# Mutating a minibinder against a glyoxalase family protein

The target is a glyoxalase/bleomycin resistance/dioxygenase family protein from Eubacteriales.

Target sequence: MRIKGIDHVTINLKDVARSLWFYGELLGFERLPDVDMGDHLLRYFALPGGGRLELTEYRYETADCGDTATDKGRARHLAFEVEDVYALEKKLTDAGYLFHVPVSHVEKLGFSGGLTRDPNGFELEFLQYD

Starting minibinder: GKLTYKERVEEVIKYVKDNMEEEDGEALEKRAKAILEKVNENDVNDAKYVLYVINSIAKKHGVDTSLVDEVLKEMEQ

Every structure and outcome here comes from a prediction model, and none was measured at the bench.

## Round 1: Asn45Ala

Asn45Ala, in helix 3 of the binder, comes out behind the starting design in the prediction. The asparagine rests against the target's Val16 and Ala17 and hydrogen bonds to its Glu57, whereas alanine keeps only the Val16 contact. A methyl group has neither the reach nor the hydrogen bond donor of an amide, which probably explains the loss. The starting design remains the incumbent.

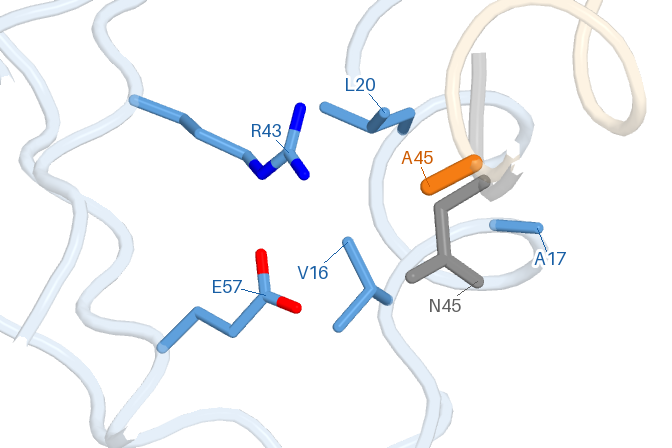
Asn45Ala near target Val16, Ala17 and Glu57, with the old side chain in gray, the new one in orange and target residues in blue. Each close-up shows one of several predicted models, with close polar atoms joined by dashes; the text counts only contacts that most of the models share.

## Round 2: Arg31Tyr

With Arg31Tyr in binder helix 2, the modelled interaction is essentially unchanged. The arginine's salt bridge to target Glu25 gives way to a tyrosine that lies against the same glutamate and hydrogen bonds to it. The new contacts seem to compensate for the lost charge pair, but without a gain the arginine stays.

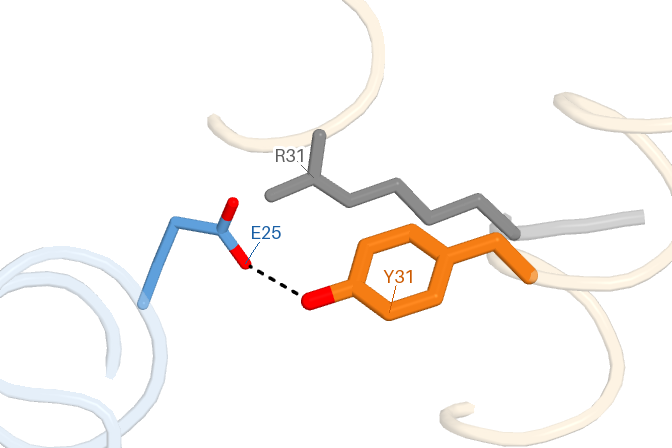
Arg31Tyr beside target Glu25.

## Round 3: Arg31Lys and Asp46Glu

Pairing Arg31Lys in helix 2 with Asp46Glu in helix 3 scores about level with the incumbent, and neither is kept. Lysine still pairs with target Glu25. Glutamate, like aspartate, forms salt bridges to the target's Arg31 and Arg43 while sitting near its negative Asp34. Elsewhere, binder Asp43 is no longer close to that aspartate, and binder Asn45 loses touch with target Ala17. Conserving the charges apparently conserves most of the interaction.

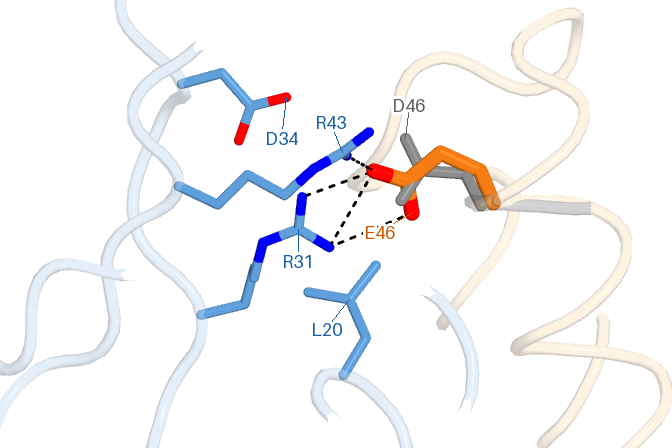
Asp46Glu among target Leu20, Arg31, Asp34 and Arg43.

## Round 4: Asp46Asn

The modelled interaction gets weaker with Asp46Asn. The neutral amide removes the repulsion from target Asp34 and hydrogen bonds to it, but the salt bridges to target Arg31 and Arg43 become ordinary hydrogen bonds. Since the side chain hardly changes size, this suggests that a negative charge facing the arginines is worth more than relief from the nearby acid.

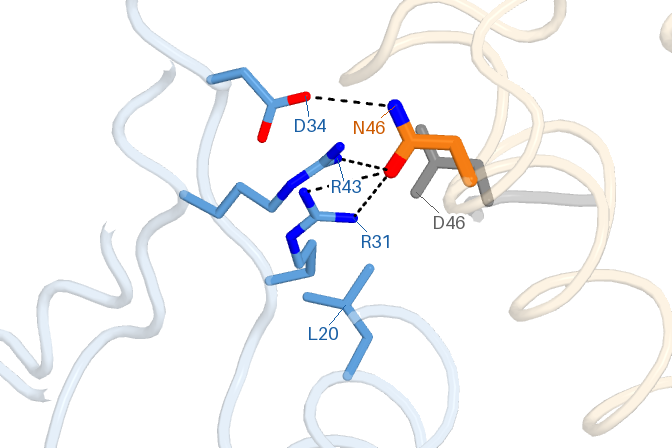
Asp46Asn with target Arg31, Asp34 and Arg43.

## Round 5: Ile35Arg

Ile35Arg, in helix 2, outperforms the incumbent in silico by a wide margin. Isoleucine only grazes target Glu25, while arginine lies along it and forms a salt bridge. Binder Tyr49 also gains a hydrogen bond to Glu25, although binder Asn45 slips off target Ala17. A long, positive side chain plausibly suits this carboxylate much better than a branched hydrocarbon does. This design becomes the incumbent.

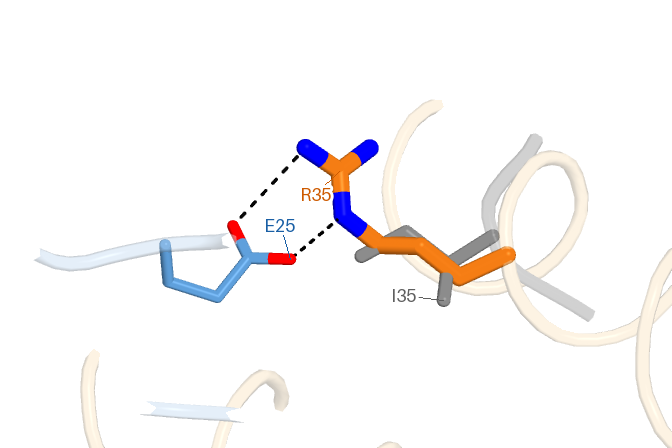
Ile35Arg next to target Glu25.

## Round 6: Asp46Glu and Asn55Arg

Together, Asp46Glu and Asn55Arg in helix 3 score far below the new incumbent. Glu46 preserves the salt bridges to target Arg31 and Arg43. Position 55, previously without a stable contact, now puts a positive charge near target Arg18, and binder Arg35 loses its packing against target Glu25. Repulsion from Arg18 is the likelier culprit, given that Glu46 is tolerated in round 3, but Asn55Arg is not tested alone.

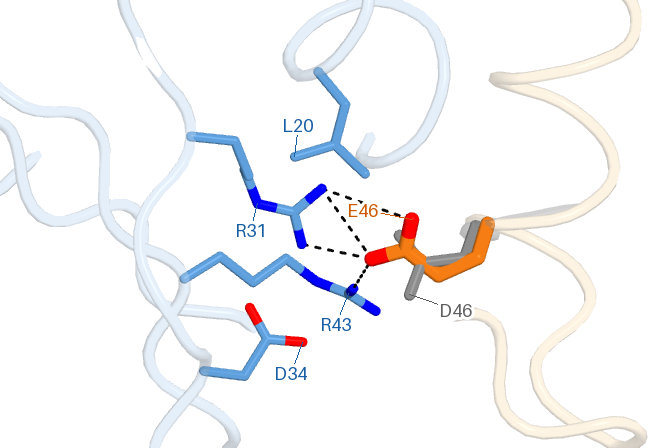
Asp46Glu facing target Arg31, Asp34 and Arg43.

## Round 7: Ala47Leu and Lys48Leu

The neighbouring helix 3 mutations Ala47Leu and Lys48Leu underperform in silico. Position 47 has no lasting contact with the target in either form, and position 48 touches target Ala17 in both. The visible change is in helix 2, where binder Arg35 gives up its packing and salt bridge with target Glu25 and ends up near the positive target Arg31. That could account for the decline, though it cannot be assigned to either leucine.

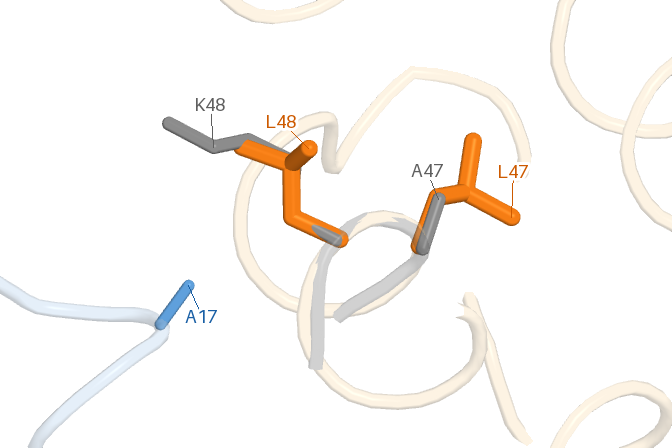
Ala47Leu and Lys48Leu with target Ala17.

## Round 8: Val53Leu

Val53Leu, in helix 3, comes out far behind in the prediction. Valine sits against target Glu25, but the leucine variant cannot be placed reliably on the target, so there are no new contacts to interpret. One possibility is that there is little room for a longer side chain where binder Arg31, Arg35 and Tyr49 also converge.

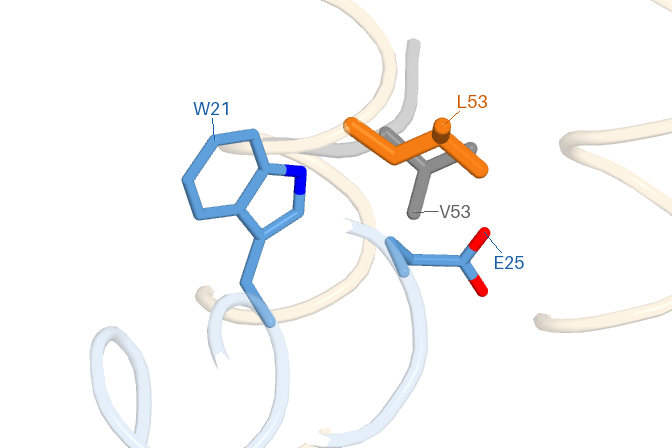
Val53Leu near target Trp21 and Glu25.

## Round 9: Lys48Leu

On its own, Lys48Leu scores below the incumbent. Leucine leans on target Ala17 as lysine does, and nothing else shifts, so the contacts do not explain the result. It does show that this mutation is unfavorable even without Ala47Leu.

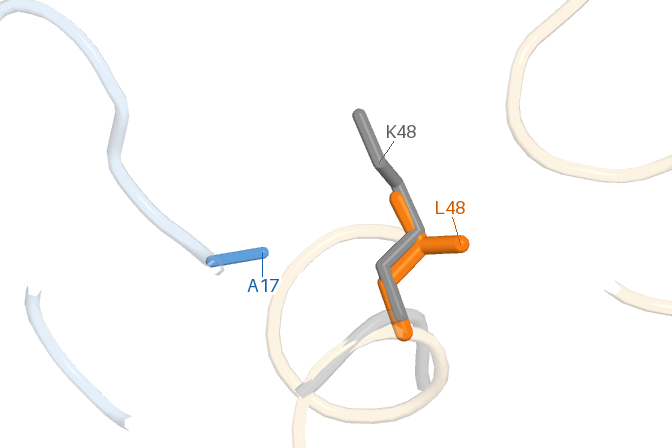
Lys48Leu beside target Ala17.

## Round 10: Glu41Val and Asp46Glu

The modelled interaction gets stronger when Glu41Val, in the loop before helix 3, is combined with Asp46Glu. Neither residue at 41 makes a persistent target contact, and Glu46 bridges target Arg31 and Arg43 as the aspartate does, still near target Asp34. Binder Ser56 now meets target Trp21, and binder Asp43 is no longer close to Asp34.

Added packing and reduced repulsion may both help, as might removing a negative charge from the loop. Neither mutation is tried alone, so the credit belongs to the pair. Both join Ile35Arg in the incumbent.

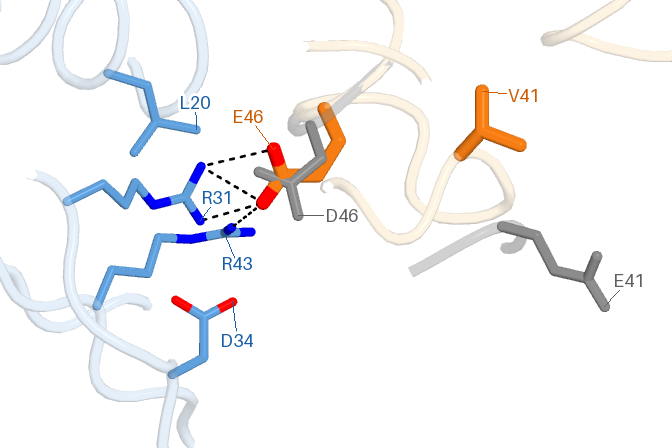
Glu41Val and Asp46Glu, shown with target Arg31, Asp34 and Arg43.

## Round 11: Asn45Leu

Asn45Leu falls far behind this incumbent in the prediction. The asparagine touches target Val16 and hydrogen bonds to target Glu57, whereas with leucine the model finds no convincing arrangement of the complex. Leucine is roughly as large as asparagine, so taken with the alanine result, this points to the polar amide as the useful feature.

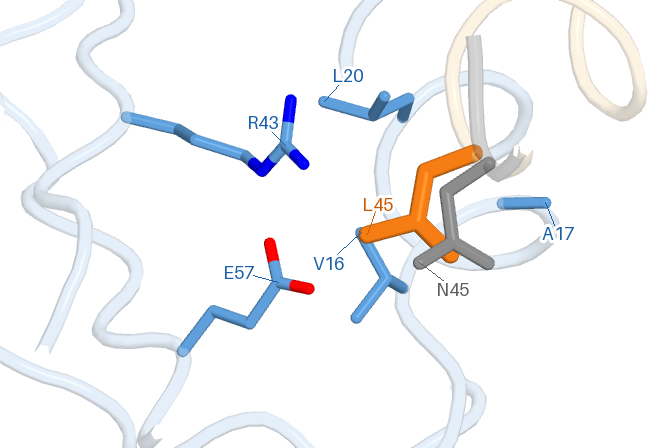
The Asn45Leu variant laid onto the earlier design's pose, near target Val16, Ala17 and Glu57.

## Round 12: Lys48Leu and Val53Leu

Combining Lys48Leu and Val53Leu in helix 3 makes the modelled interaction much weaker. The leucines retain the contacts with target Ala17 and Glu25, respectively. However, Glu25 loses its packing with binder Arg35 and its hydrogen bond from binder Tyr49, while binder Asn45 trades its hydrogen bond to target Glu57 for contact with Ala17. The helix may be sitting differently, at the expense of polar contacts that need precise geometry.

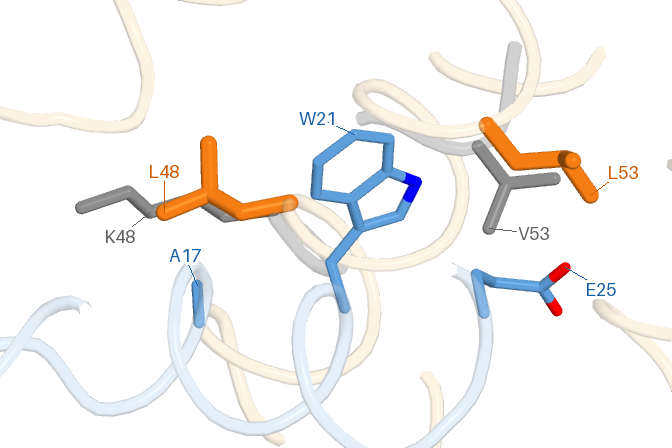
Lys48Leu and Val53Leu with target Ala17, Trp21 and Glu25.

## Round 13: Val53Leu and Met75Leu

Val53Leu with Met75Leu, in helix 4, scores far below the incumbent. Position 75 has no regular target partner before or after. Where valine rests on target Glu25, Leu53 merely brushes that residue and target Trp21, and binder Arg35 no longer lies against Glu25. The larger side chain seems to fit less well, although an effect of Met75Leu on the binder's fold cannot be excluded.

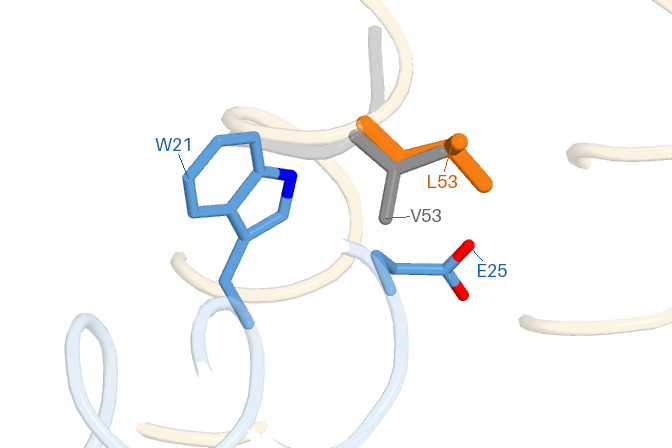
Val53Leu alongside target Trp21 and Glu25.

## Round 14: Val53Leu

Tried alone on the current incumbent, Val53Leu underperforms in silico. This time leucine maintains the contact with target Glu25, but binder Arg35 again loses its packing there. The penalty is milder than in round 8, yet it runs the same way on both backgrounds, consistent with a site that prefers the compact valine.

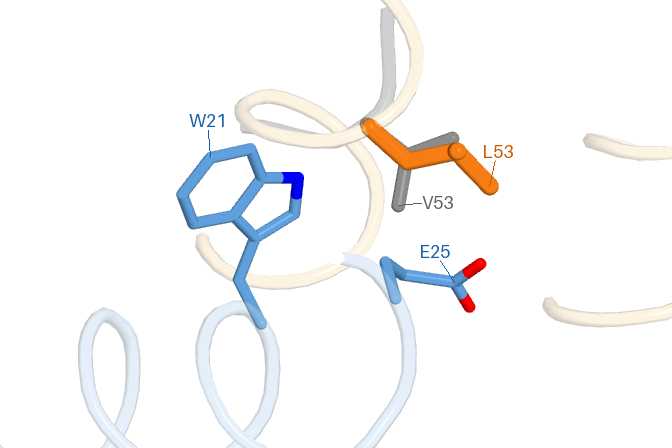
Val53Leu opposite target Trp21 and Glu25.

## Round 15: Arg35Tyr and Tyr49Glu

The modelled interaction weakens sharply with Arg35Tyr in helix 2 and Tyr49Glu in helix 3. Tyr35 lies against target Glu25 but cannot replace the salt bridge. Glu49 still touches target Leu20 and Trp21, but loses the tyrosine's packing and hydrogen bond with Glu25, and binder Ser56 parts from Trp21. Removing a positive charge and putting an acid on a hydrophobic patch near Glu25 could each be costly, and their shares cannot be separated.

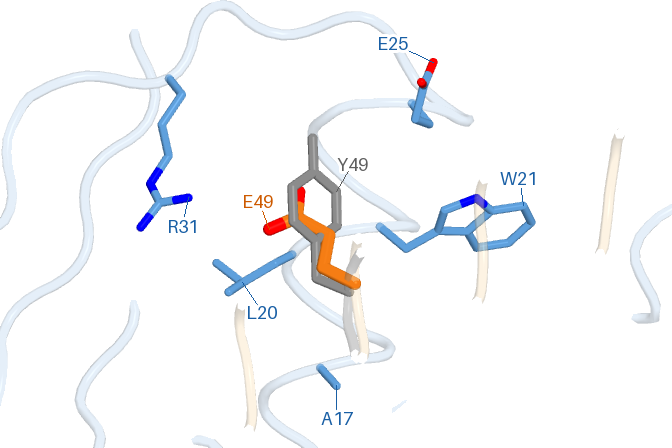
Tyr49Glu among target Leu20, Trp21 and Glu25.

## Round 16: Glu37Asp and Val39Ile

Glu37Asp in helix 2 and Val39Ile in the following loop come out a long way behind in the prediction. Position 37 has no settled target contact in either form, and isoleucine loses the valine's glancing touch on target Arg31. Packing also disappears between binder Arg35 and target Glu25, and between binder Ser56 and target Trp21. The direct contacts hardly explain so large a drop, which may reflect a change in the binder's local shape.

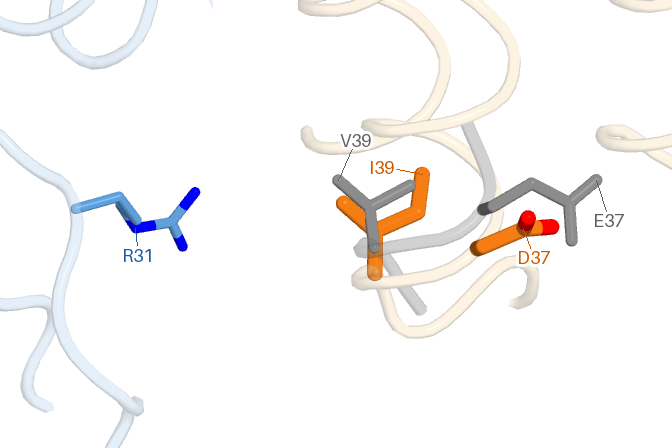
Glu37Asp and Val39Ile with target Arg31.

## Round 17: Arg31Lys and Lys48Leu

Arg31Lys together with Lys48Leu underperforms heavily in silico. Lys31 keeps the salt bridge to target Glu25, and Leu48 stays on target Ala17, which binder Asn45 now also touches. Meanwhile, Glu25 loses the packing of binder Arg35 and the hydrogen bond from binder Tyr49, and binder Ser56 leaves target Trp21. Rounds 3 and 9 make Lys48Leu the stronger suspect.

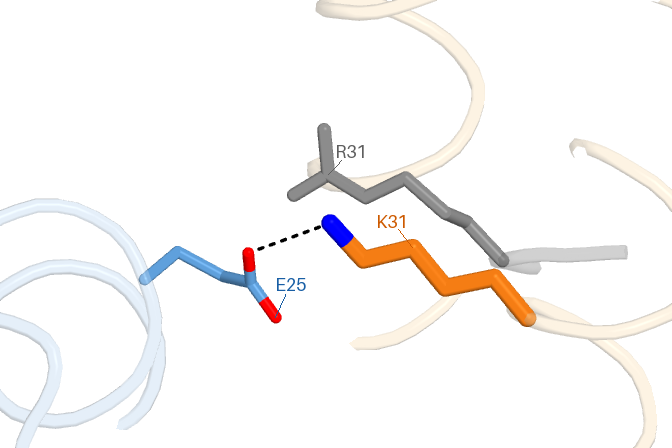
Arg31Lys beside target Glu25.

## Round 18: Lys48Leu

Lys48Leu alone scores far below the current incumbent. Contact with target Ala17 survives, but binder Asn45 settles against Ala17 and loses its hydrogen bond to target Glu57. Binder Arg35 and Ser56 also lose their packing on target Glu25 and Trp21, respectively. Lysine may help indirectly, through its charge or its compatibility with solvent, since leucine also does worse in round 9 without any of these shifts.

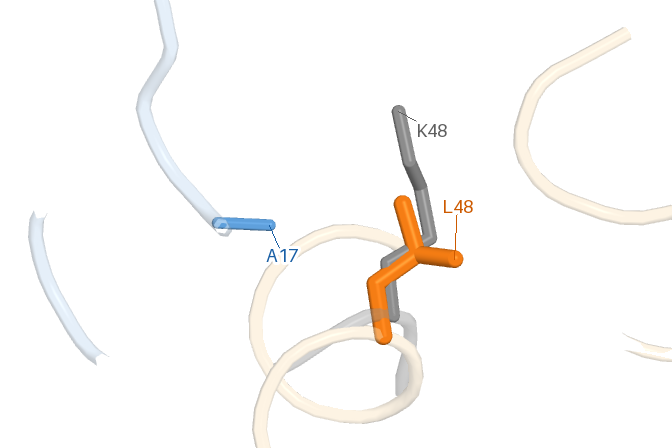
Lys48Leu next to target Ala17.

## The final design

The best design is the incumbent from round 10, carrying Ile35Arg, Glu41Val and Asp46Glu. It comes out far ahead of the starting design in the prediction, and its interface is modelled with confidence.

Final sequence: GKLTYKERVEEVIKYVKDNMEEEDGEALEKRAKARLEKVNVNDVNEAKYVLYVINSIAKKHGVDTSLVDEVLKEMEQ

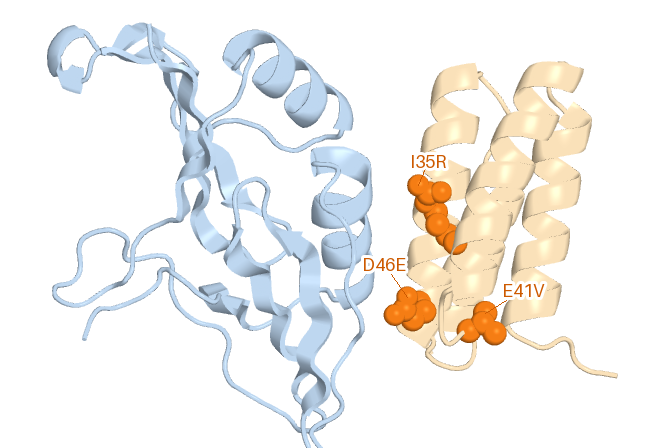
The final complex, with the target in pale blue, the binder in pale orange and the Ile35Arg, Glu41Val and Asp46Glu side chains as orange spheres.

## What this target wants from a binder

The predictions favor long, positive side chains reaching from helix 2 to target Glu25. Arginine at binder position 35 gives the clearest gain. Position 31 looks more permissive: on the starting design, tyrosine does about as well as arginine, as does lysine when paired with Asp46Glu.

The target's Arg31 and Arg43 call for an acid at binder position 46, supported by binder Asp43 pairing with target Arg43. Aspartate at 46 does better than asparagine, and the best design has glutamate there together with Val41.

Helix 3 supplies most of the packing. Binder Tyr49 covers target Leu20 and Trp21 and hydrogen bonds to target Glu25. Binder Tyr52 lies across target Ala17, Arg18 and Trp21, and binder Ser56 also touches Trp21, though neither position is varied. Around them, the predictions prefer asparagine at 45 for its hydrogen bond to target Glu57, lysine at 48 and a compact valine at 53.

The computed results argue against alanine at 45 and leucine at 45, 48 or 53. With less certainty, because the mutations come in pairs, they also disfavor a positive charge at 55 near target Arg18, Arg35Tyr with Tyr49Glu, and Glu37Asp with Val39Ile. On this surface, the predictions favor matched charges and preserved hydrogen bonds over added hydrophobic bulk.